Substitutions in a nanobody against a DUF2513 protein

Our starting design is a nanobody (VHH) that sits with all three CDR loops and part of its framework against a DUF2513 domain-containing protein from Alphaproteobacteria. Every structure and effect on binding here is a computed prediction, plausible perhaps, but never measured.

The target: MADPENIARFKDMAGRLLGALYATHPESQFADASLIFGDDEPSGADQNLFDDTVGYLVENGYLTAIPPQDIRLNDRSFDVLQKPNPITPQESIGSSLATWAADTTSEIGRGVAAQAAGAALSLLYSVIKSGS

The starting binder: QVQLQESGGGLVQPGGSLRLSCAASGRILSRNASSWFRQAPGKEREFVAVAGTGGRLTFYADSVQGRFTVSRDDAKNTVYLQMNSLKPEDTAVYYCAITHRIRAGEYYTYWGQGTQVTVSS

A model of the two together, with the target as the first chain:
């Protein structure tokens, strides 16, 4: 059985967010949905998911919040994202996610990630849930 | 021109509570970050709390976490700071700030004039 919809949507948003932040690390970014959606307006549900995902990642020690509303990868997340992607080992997990996040046109939680990006998302989620 | 007017400051005893309000001209709070800063005499202005552009995302300075709550009422175009368990160290002028998104990656911040909060016996 695949993940329930809420988990699939969280994983998708987290992957896009961490990929976007990796692409500009160590520069902090304003925690705004435009990080994911550019100039497009998200649905209310996608906006809420963005907010909840950022809040979760900050609260659980994966992002640093920098007042008033900037966020950046912390050392824990950066270390994870630097690990090799098992499908494309010449790329890091972070590089694979950054490319996927920049190129994807799918709705949150409904897209078919490229094989390399899907592997990176699975490894990221495993690390996030394990606390390592 | 956006104008911000803070209210609700005053003198309160340690352990007391105050609710600050910040009324904005026009309907600017929706999809903008709304934040509170404070400045004690002789100190730099410091961040207190922010309600993010989507309305659910909030961040707090460590010194106020668990004691202060930021919220907003878009219908009233007003942002609030509920301050509980106040300490003498919270004495400062409190400023409301609204960050307006011009476009992705480009922002402008509006500041209020400030309201005095004094916590003493």
């Amino acid at each position: 059985m695949a993940d329930p919809e809420n988990i699939a949507r969280f994983k998708d948003m987290a992957g896009r967010l961490l990929g976007a932040l990796y692409a500009t690390h160590p520069e902090s970014q304003f925690a705004d949905a435009s990080l994911i959606f550019g100039d497009d307006e998200p649905s209310g549900a996608d906006q809420n998911l963005f907010d909840d995902t950022v809040g979760y990642l900050v609260e659980n020690g994966y992002l640093t919040a920098i007042p008033p509303q900037d966020i950046r990868l912390n050392d824990r997340s950066f270390d994870v994202l630097q690990k090799p992607n098992p499908i494309t080992p010449q790329e890091s997990i972070g590089s694979s996610l950054a490319t996927w996040a920049a190129d994807t046109t799918s709705e949150i939680g409904r897209g078919v990630a490229a094989q390399a990006a899907g592997a990176a998302l699975s490894l990221l989620y495993s690390v996030i849930k394990s606390g390592s | 021109q956006v104008q911000l007017q803070e209210s609700g400051g005053g003198l309160v005893q340690p352990g007391g509570s105050l609710r600050l309000s910040c009324a904005a001209s026009g309907r600017i709070l929706s999809r903008n970050a709304s934040s509170w800063f404070r400045q004690a005499p002789g100190k730099e202005r410091e961040f207190v709390a922010v309600a993010g552009t989507g309305g659910r995302l909030t961040f707090y300075a460590d010194s106020v976490q668990g004691r202060f709550t930021v919220s907003r009422d878009d219908a009233k175009n007003t942002v609030y700071l509920q301050m509980n368990s106040l300490k003498p160290e919270d004495t400062a002028v409190y400023y409301c700030a609204i960050t307006h998104r011009i476009r992705a990656g480009e922002y402008y911040t509006y500041w209020g004039q400030g309201t005095q909060v004094t916590v003493s016996s």

Numbering runs sequentially along each chain, not by an antibody scheme. The binder's Phe37, Phe47 and Val50 gather around target Pro68, while its Ala33, Thr99 and Tyr107 meet target Phe30. In CDR2, Arg56, Leu57 and Phe59 lie along a target helix, and binder Arg31 and Arg101 pair with acidic loop residues. Each mutant is made from the best design so far, the incumbent, and compared with it.

What happens with p.Gly52His, at a CDR2 position that only grazes target Gln69?

Result: Computed binding goes up, and the mutant becomes the incumbent. His52 rests against target Ala31 and Gln69 and hydrogen-bonds to the Ala31 backbone. Filling this space probably outweighs two losses: binder Val50 leaves target Gln69, and binder Thr53 loses its hydrogen bond to target Asp32.

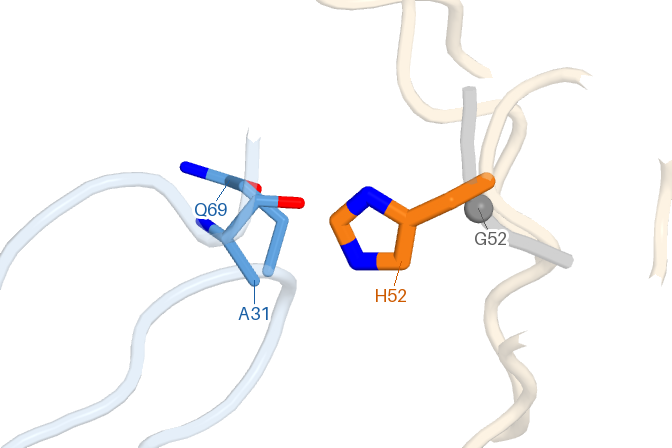
The p.Gly52His site beside target Ala31 and Gln69, with the old side chain gray, the new one orange and target residues blue. Dashes in these pictures mark polar contacts in a single prediction; the description keeps to bonds found in a majority of the models.

What about p.His100Asn in CDR3, where the histidine has no stable partner on the target?

Result: The substitution is predicted to be tolerated, without gain, so the incumbent stays. Asparagine finds no partner either, which probably explains the indifference.

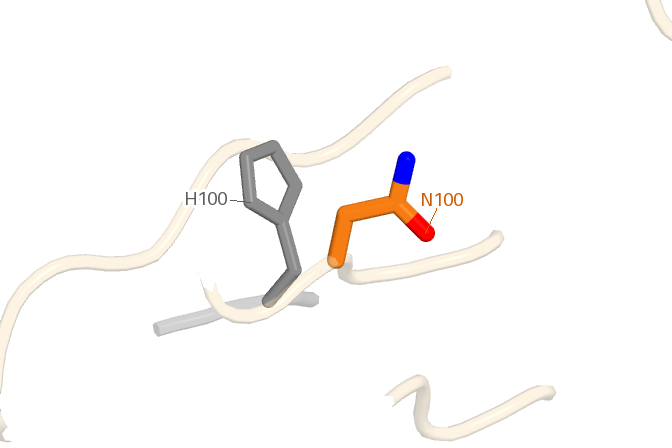
The p.His100Asn site, with no target residue near enough to draw.

Binder Phe59 lies against target Val58 and Ala65. How does p.Phe59Leu fare?

Result: It ranks lower and is dropped. Leucine keeps only Ala65, although binder Leu57 picks up Val58. The binder's Ala33 and His52 also lose target Phe30 and Ala31, respectively. The smaller side chain seems to underfill a hydrophobic patch.

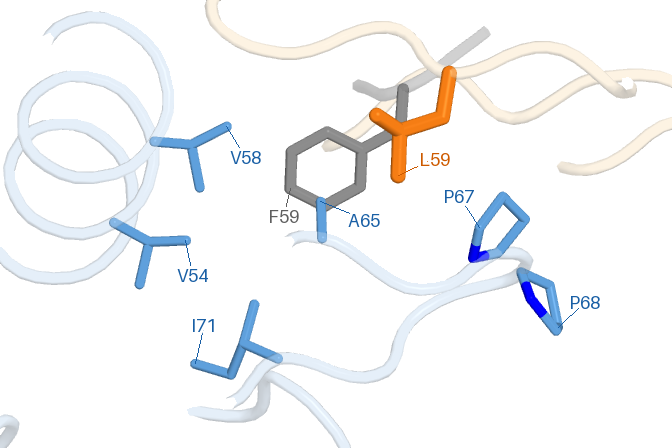
The p.Phe59Leu site with target Val58, Ala65 and Ile71.

In CDR2, Thr53 brushes target Asp51, while Arg56 lies against target Asn48 and Asp51 and forms a salt bridge with Asp52. What does p.Thr53Gly/p.Arg56Lys do?

Result: The pair is expected to hurt and is not kept. Lys56 retains Asp51 and the salt bridge but loses Asn48, and Gly53 skims target Gln47 and Asp51. Binder His52 gains a hydrogen bond to the target's Gln69 backbone, while binder Phe59 loses Val58. This mutant alone cannot apportion the blame.

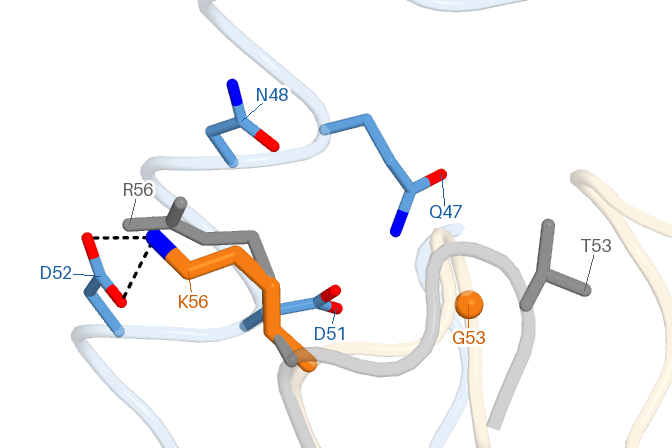
The p.Thr53Gly/p.Arg56Lys sites with target Gln47, Asn48, Asp51 and Asp52.

Tyr107 in CDR3 leans on target Phe30. What would you expect from p.Tyr107Leu?

Result: Computed binding goes down, so tyrosine stays. Leucine still touches Phe30, and the contacts offer no clear explanation.

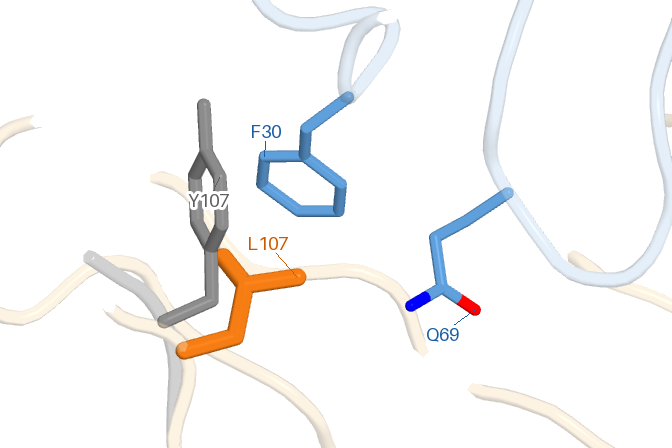
The p.Tyr107Leu site with target Phe30 and Gln69.

Binder His52 holds target Ala31 and Gln69, whereas Thr58, also in CDR2, makes no lasting contact. Where does p.His52Gly/p.Thr58Pro lead?

Result: It is predicted to be severely damaging and is discarded. No reliable placement on the target emerges. Since the starting design docks with Gly52, we may suspect that proline distorts the backbone, but its effect is not isolated.

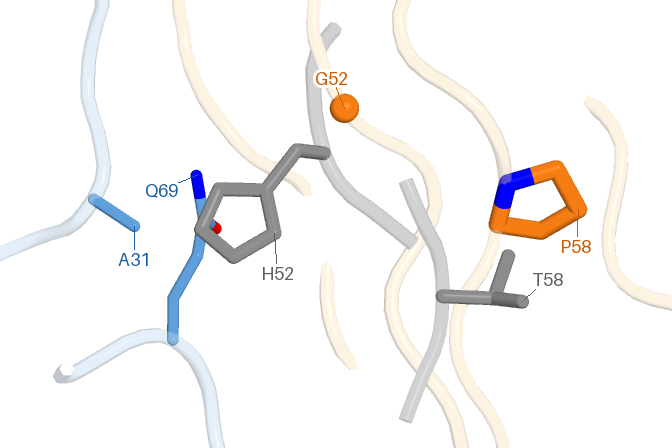
The p.His52Gly/p.Thr58Pro sites with target Ala31 and Gln69.

And p.Arg56Lys alone, replacing the arginine that spans target Asn48, Asp51 and Asp52?

Result: It is predicted to weaken binding, and arginine remains. Lysine preserves the Asp52 salt bridge but loses the other contacts. Charge alone appears insufficient, and arginine's longer reach and flat guanidinium group probably suit this helix better.

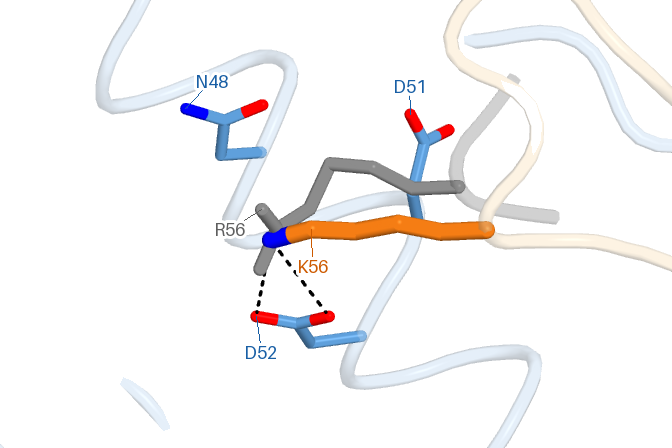
The p.Arg56Lys site with target Asn48, Asp51 and Asp52.

Binder Val50 touches target Pro68, and binder His52 meets target Ala31 and Gln69. What follows from p.Val50Trp/p.His52Phe?

Result: The mutant ranks far lower and is set aside. Its position on the target is uncertain. The added bulk may crowd the interface, though either substitution could be responsible.

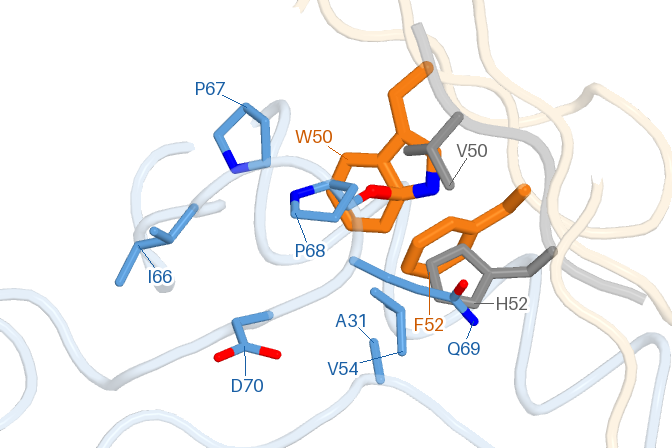
The p.Val50Trp/p.His52Phe sites with target Ala31, Pro68 and Gln69.

How about p.His52Ile, at that same histidine, which touches target Gln69 and hydrogen-bonds to the Ala31 backbone?

Result: It is predicted to be advantageous and gives us a new incumbent. Isoleucine contacts both residues without the hydrogen bond, although binder Phe59 slips off target Val58. A snug fit apparently matters more here than the polar bond.

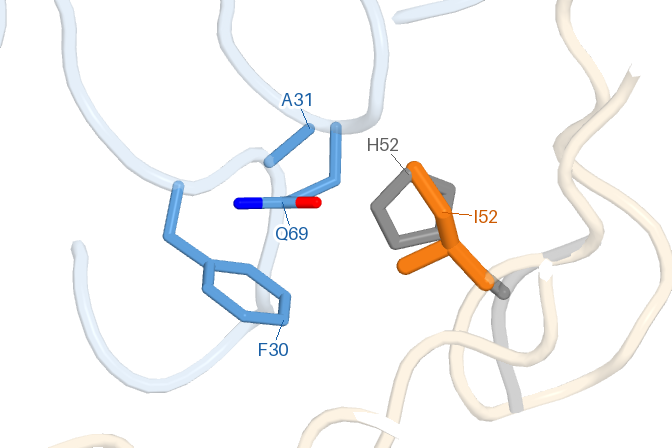
The p.His52Ile site with target Phe30, Ala31 and Gln69.

In this incumbent, Arg31 of CDR1 touches target Asp32 and hydrogen-bonds to the backbone of target Gly38. What does p.Arg31Asn change?

Result: Computed binding holds about level, and the incumbent stands. Asparagine makes no consistent contact, suggesting that the arginine's interactions contribute little overall.

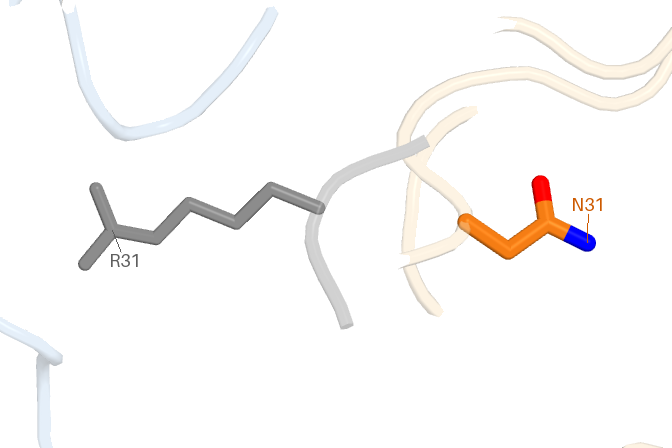
The p.Arg31Asn site, with the earlier binder overlaid on the mutant's pose.

In CDR3, Arg101 forms a salt bridge with target Asp32 and a hydrogen bond with Ser34, while binder Glu106 has no regular partner. How does p.Arg101His/p.Glu106Val compare?

Result: The pair is predicted to strengthen binding, and both substitutions are carried forward. His101 nestles against target Phe30 and Asp32, hydrogen-bonding to the latter, while Val106 has no partner either. Binder Tyr107 loses Phe30, but binder Phe59 regains target Val58 and binder Arg56 adds close contact with target Asp52. A polar ring may suit the adjoining aromatic and acidic residues, and removing glutamate may ease repulsion from an acidic target. We cannot credit either alone.

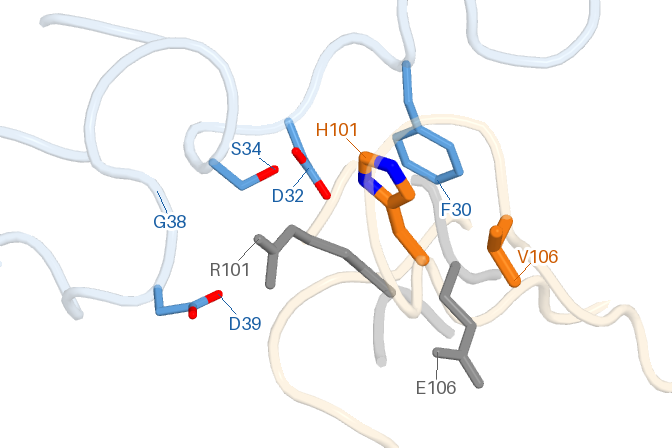
The p.Arg101His/p.Glu106Val sites with target Phe30, Asp32 and Ser34.

Binder Phe59 now sits among target Ala31, Val58, Ala65 and Ile71. What of p.Phe59Ile?

Result: Computed binding goes down sharply, so phenylalanine stays. Isoleucine touches target Ala65 and Pro67, and the binder shifts. Its Arg31 trades target Ser34 for Glu41 and Gln47, and its Thr53 meets Asp51, but its Phe37 and Arg56 lose Pro68 and Asn48, respectively. As with leucine, an aliphatic side chain seems a poor replacement for the broad ring.

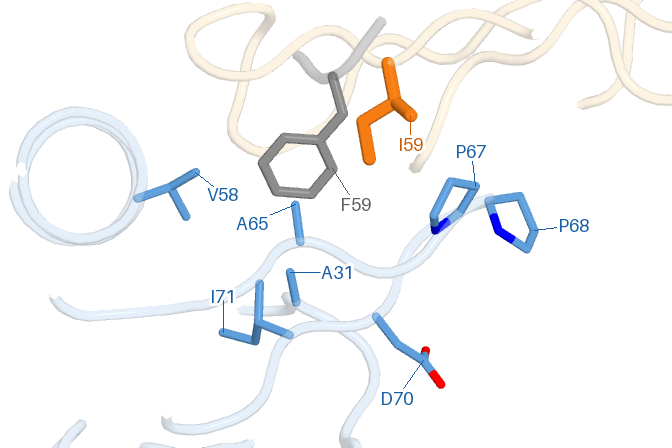
The p.Phe59Ile site with target Ala31, Val58, Ala65, Pro67 and Ile71.

Ser30 in CDR1 hydrogen-bonds to target Glu41. What is your guess for p.Ser30Arg?

Result: It ranks about the same and is not adopted. Arginine lies against Glu41 and forms a salt bridge, while binder Arg56 loses some contact with target Asp52. Perhaps the new ion pair only just repays the cost of shedding water and ordering a long side chain.

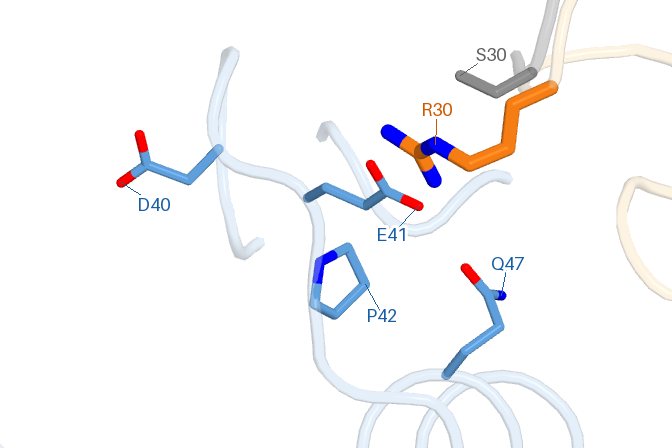
The p.Ser30Arg site with target Asp40, Glu41, Pro42 and Gln47.

Binder Thr53 now makes only glancing contact with target Asp32 and Gln47. How does p.Thr53Ala turn out?

Result: It is expected to hurt badly and is rejected. The mutant has no dependable docked arrangement, which such light contacts do not explain. Threonine might support the shape of CDR2, but the earlier mutant carrying Gly53 still docks, so any such role may depend on the surrounding sequence.

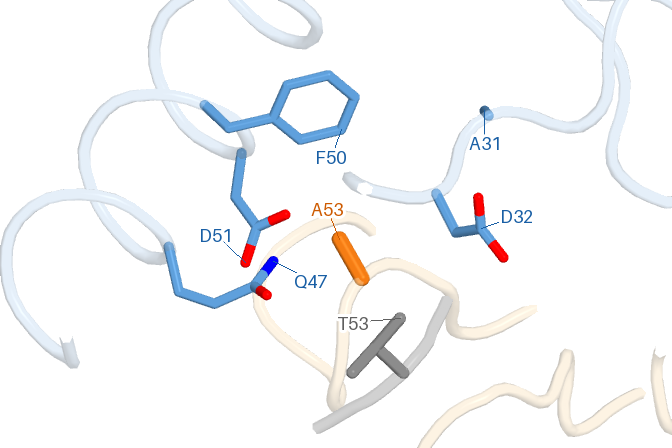
The p.Thr53Ala site, overlaid on the earlier pose, with target Asp32, Gln47 and Asp51.

Binder Arg56 spans target Asn48, Asp51 and Asp52, and binder Phe59 meets target Ala31, Val58, Ala65 and Ile71. What comes of p.Arg56Met/p.Phe59Ile?

Result: It is predicted to be highly damaging, with no trustworthy pose, and the incumbent remains. Isoleucine already fares poorly alone, and methionine cannot form the salt bridge, which may add to the harm.

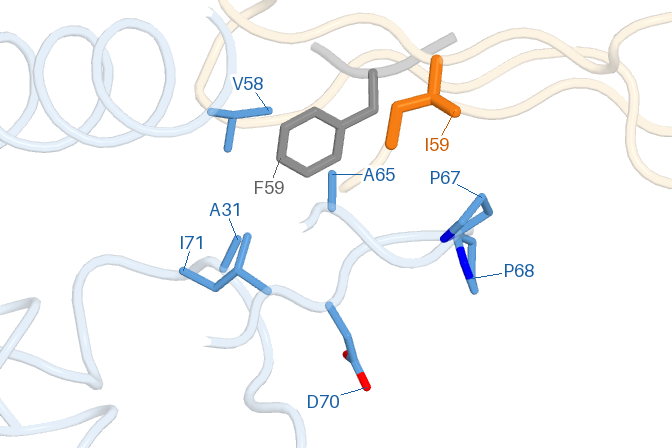
The p.Phe59Ile site of this pair, with target Ala31, Val58, Ala65 and Ile71.

The best design overall carries p.Gly52Ile/p.Arg101His/p.Glu106Val. It ranks far higher than the start, and its interface is predicted with confidence.

Its sequence: QVQLQESGGGLVQPGGSLRLSCAASGRILSRNASSWFRQAPGKEREFVAVAITGGRLTFYADSVQGRFTVSRDDAKNTVYLQMNSLKPEDTAVYYCAITHHIRAGVYYTYWGQGTQVTVSS

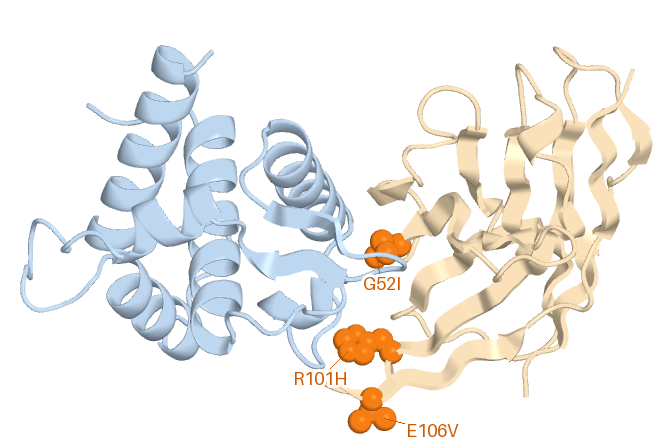
The whole final complex, with the target pale blue, the binder pale orange and side chains that differ from the start as orange spheres.

So what does this target want from a binder? In CDR2, the predictions favor a medium-sized side chain at 52, isoleucine above histidine, against target Gln69. They favor arginine at 56 along the acidic helix, phenylalanine at 59 in the hydrophobic patch, and threonine at 53 despite its sparse contacts. In CDR3 they favor His101, beside target Phe30 and Asp32, together with Val106, and tyrosine over leucine at 107.

The binder's Phe37, Phe47 and Val50 still surround target Pro68, its Ala33 and Thr99 meet Phe30, and its Leu57 lies on the helix, though none is tested alone. Binder positions 30, 31 and 100 tolerate the substitutions tried, without gain. The predictions argue against leucine or isoleucine at 59, lysine at 56, alanine at 53, Trp50 combined with Phe52, and Gly52 combined with Pro58.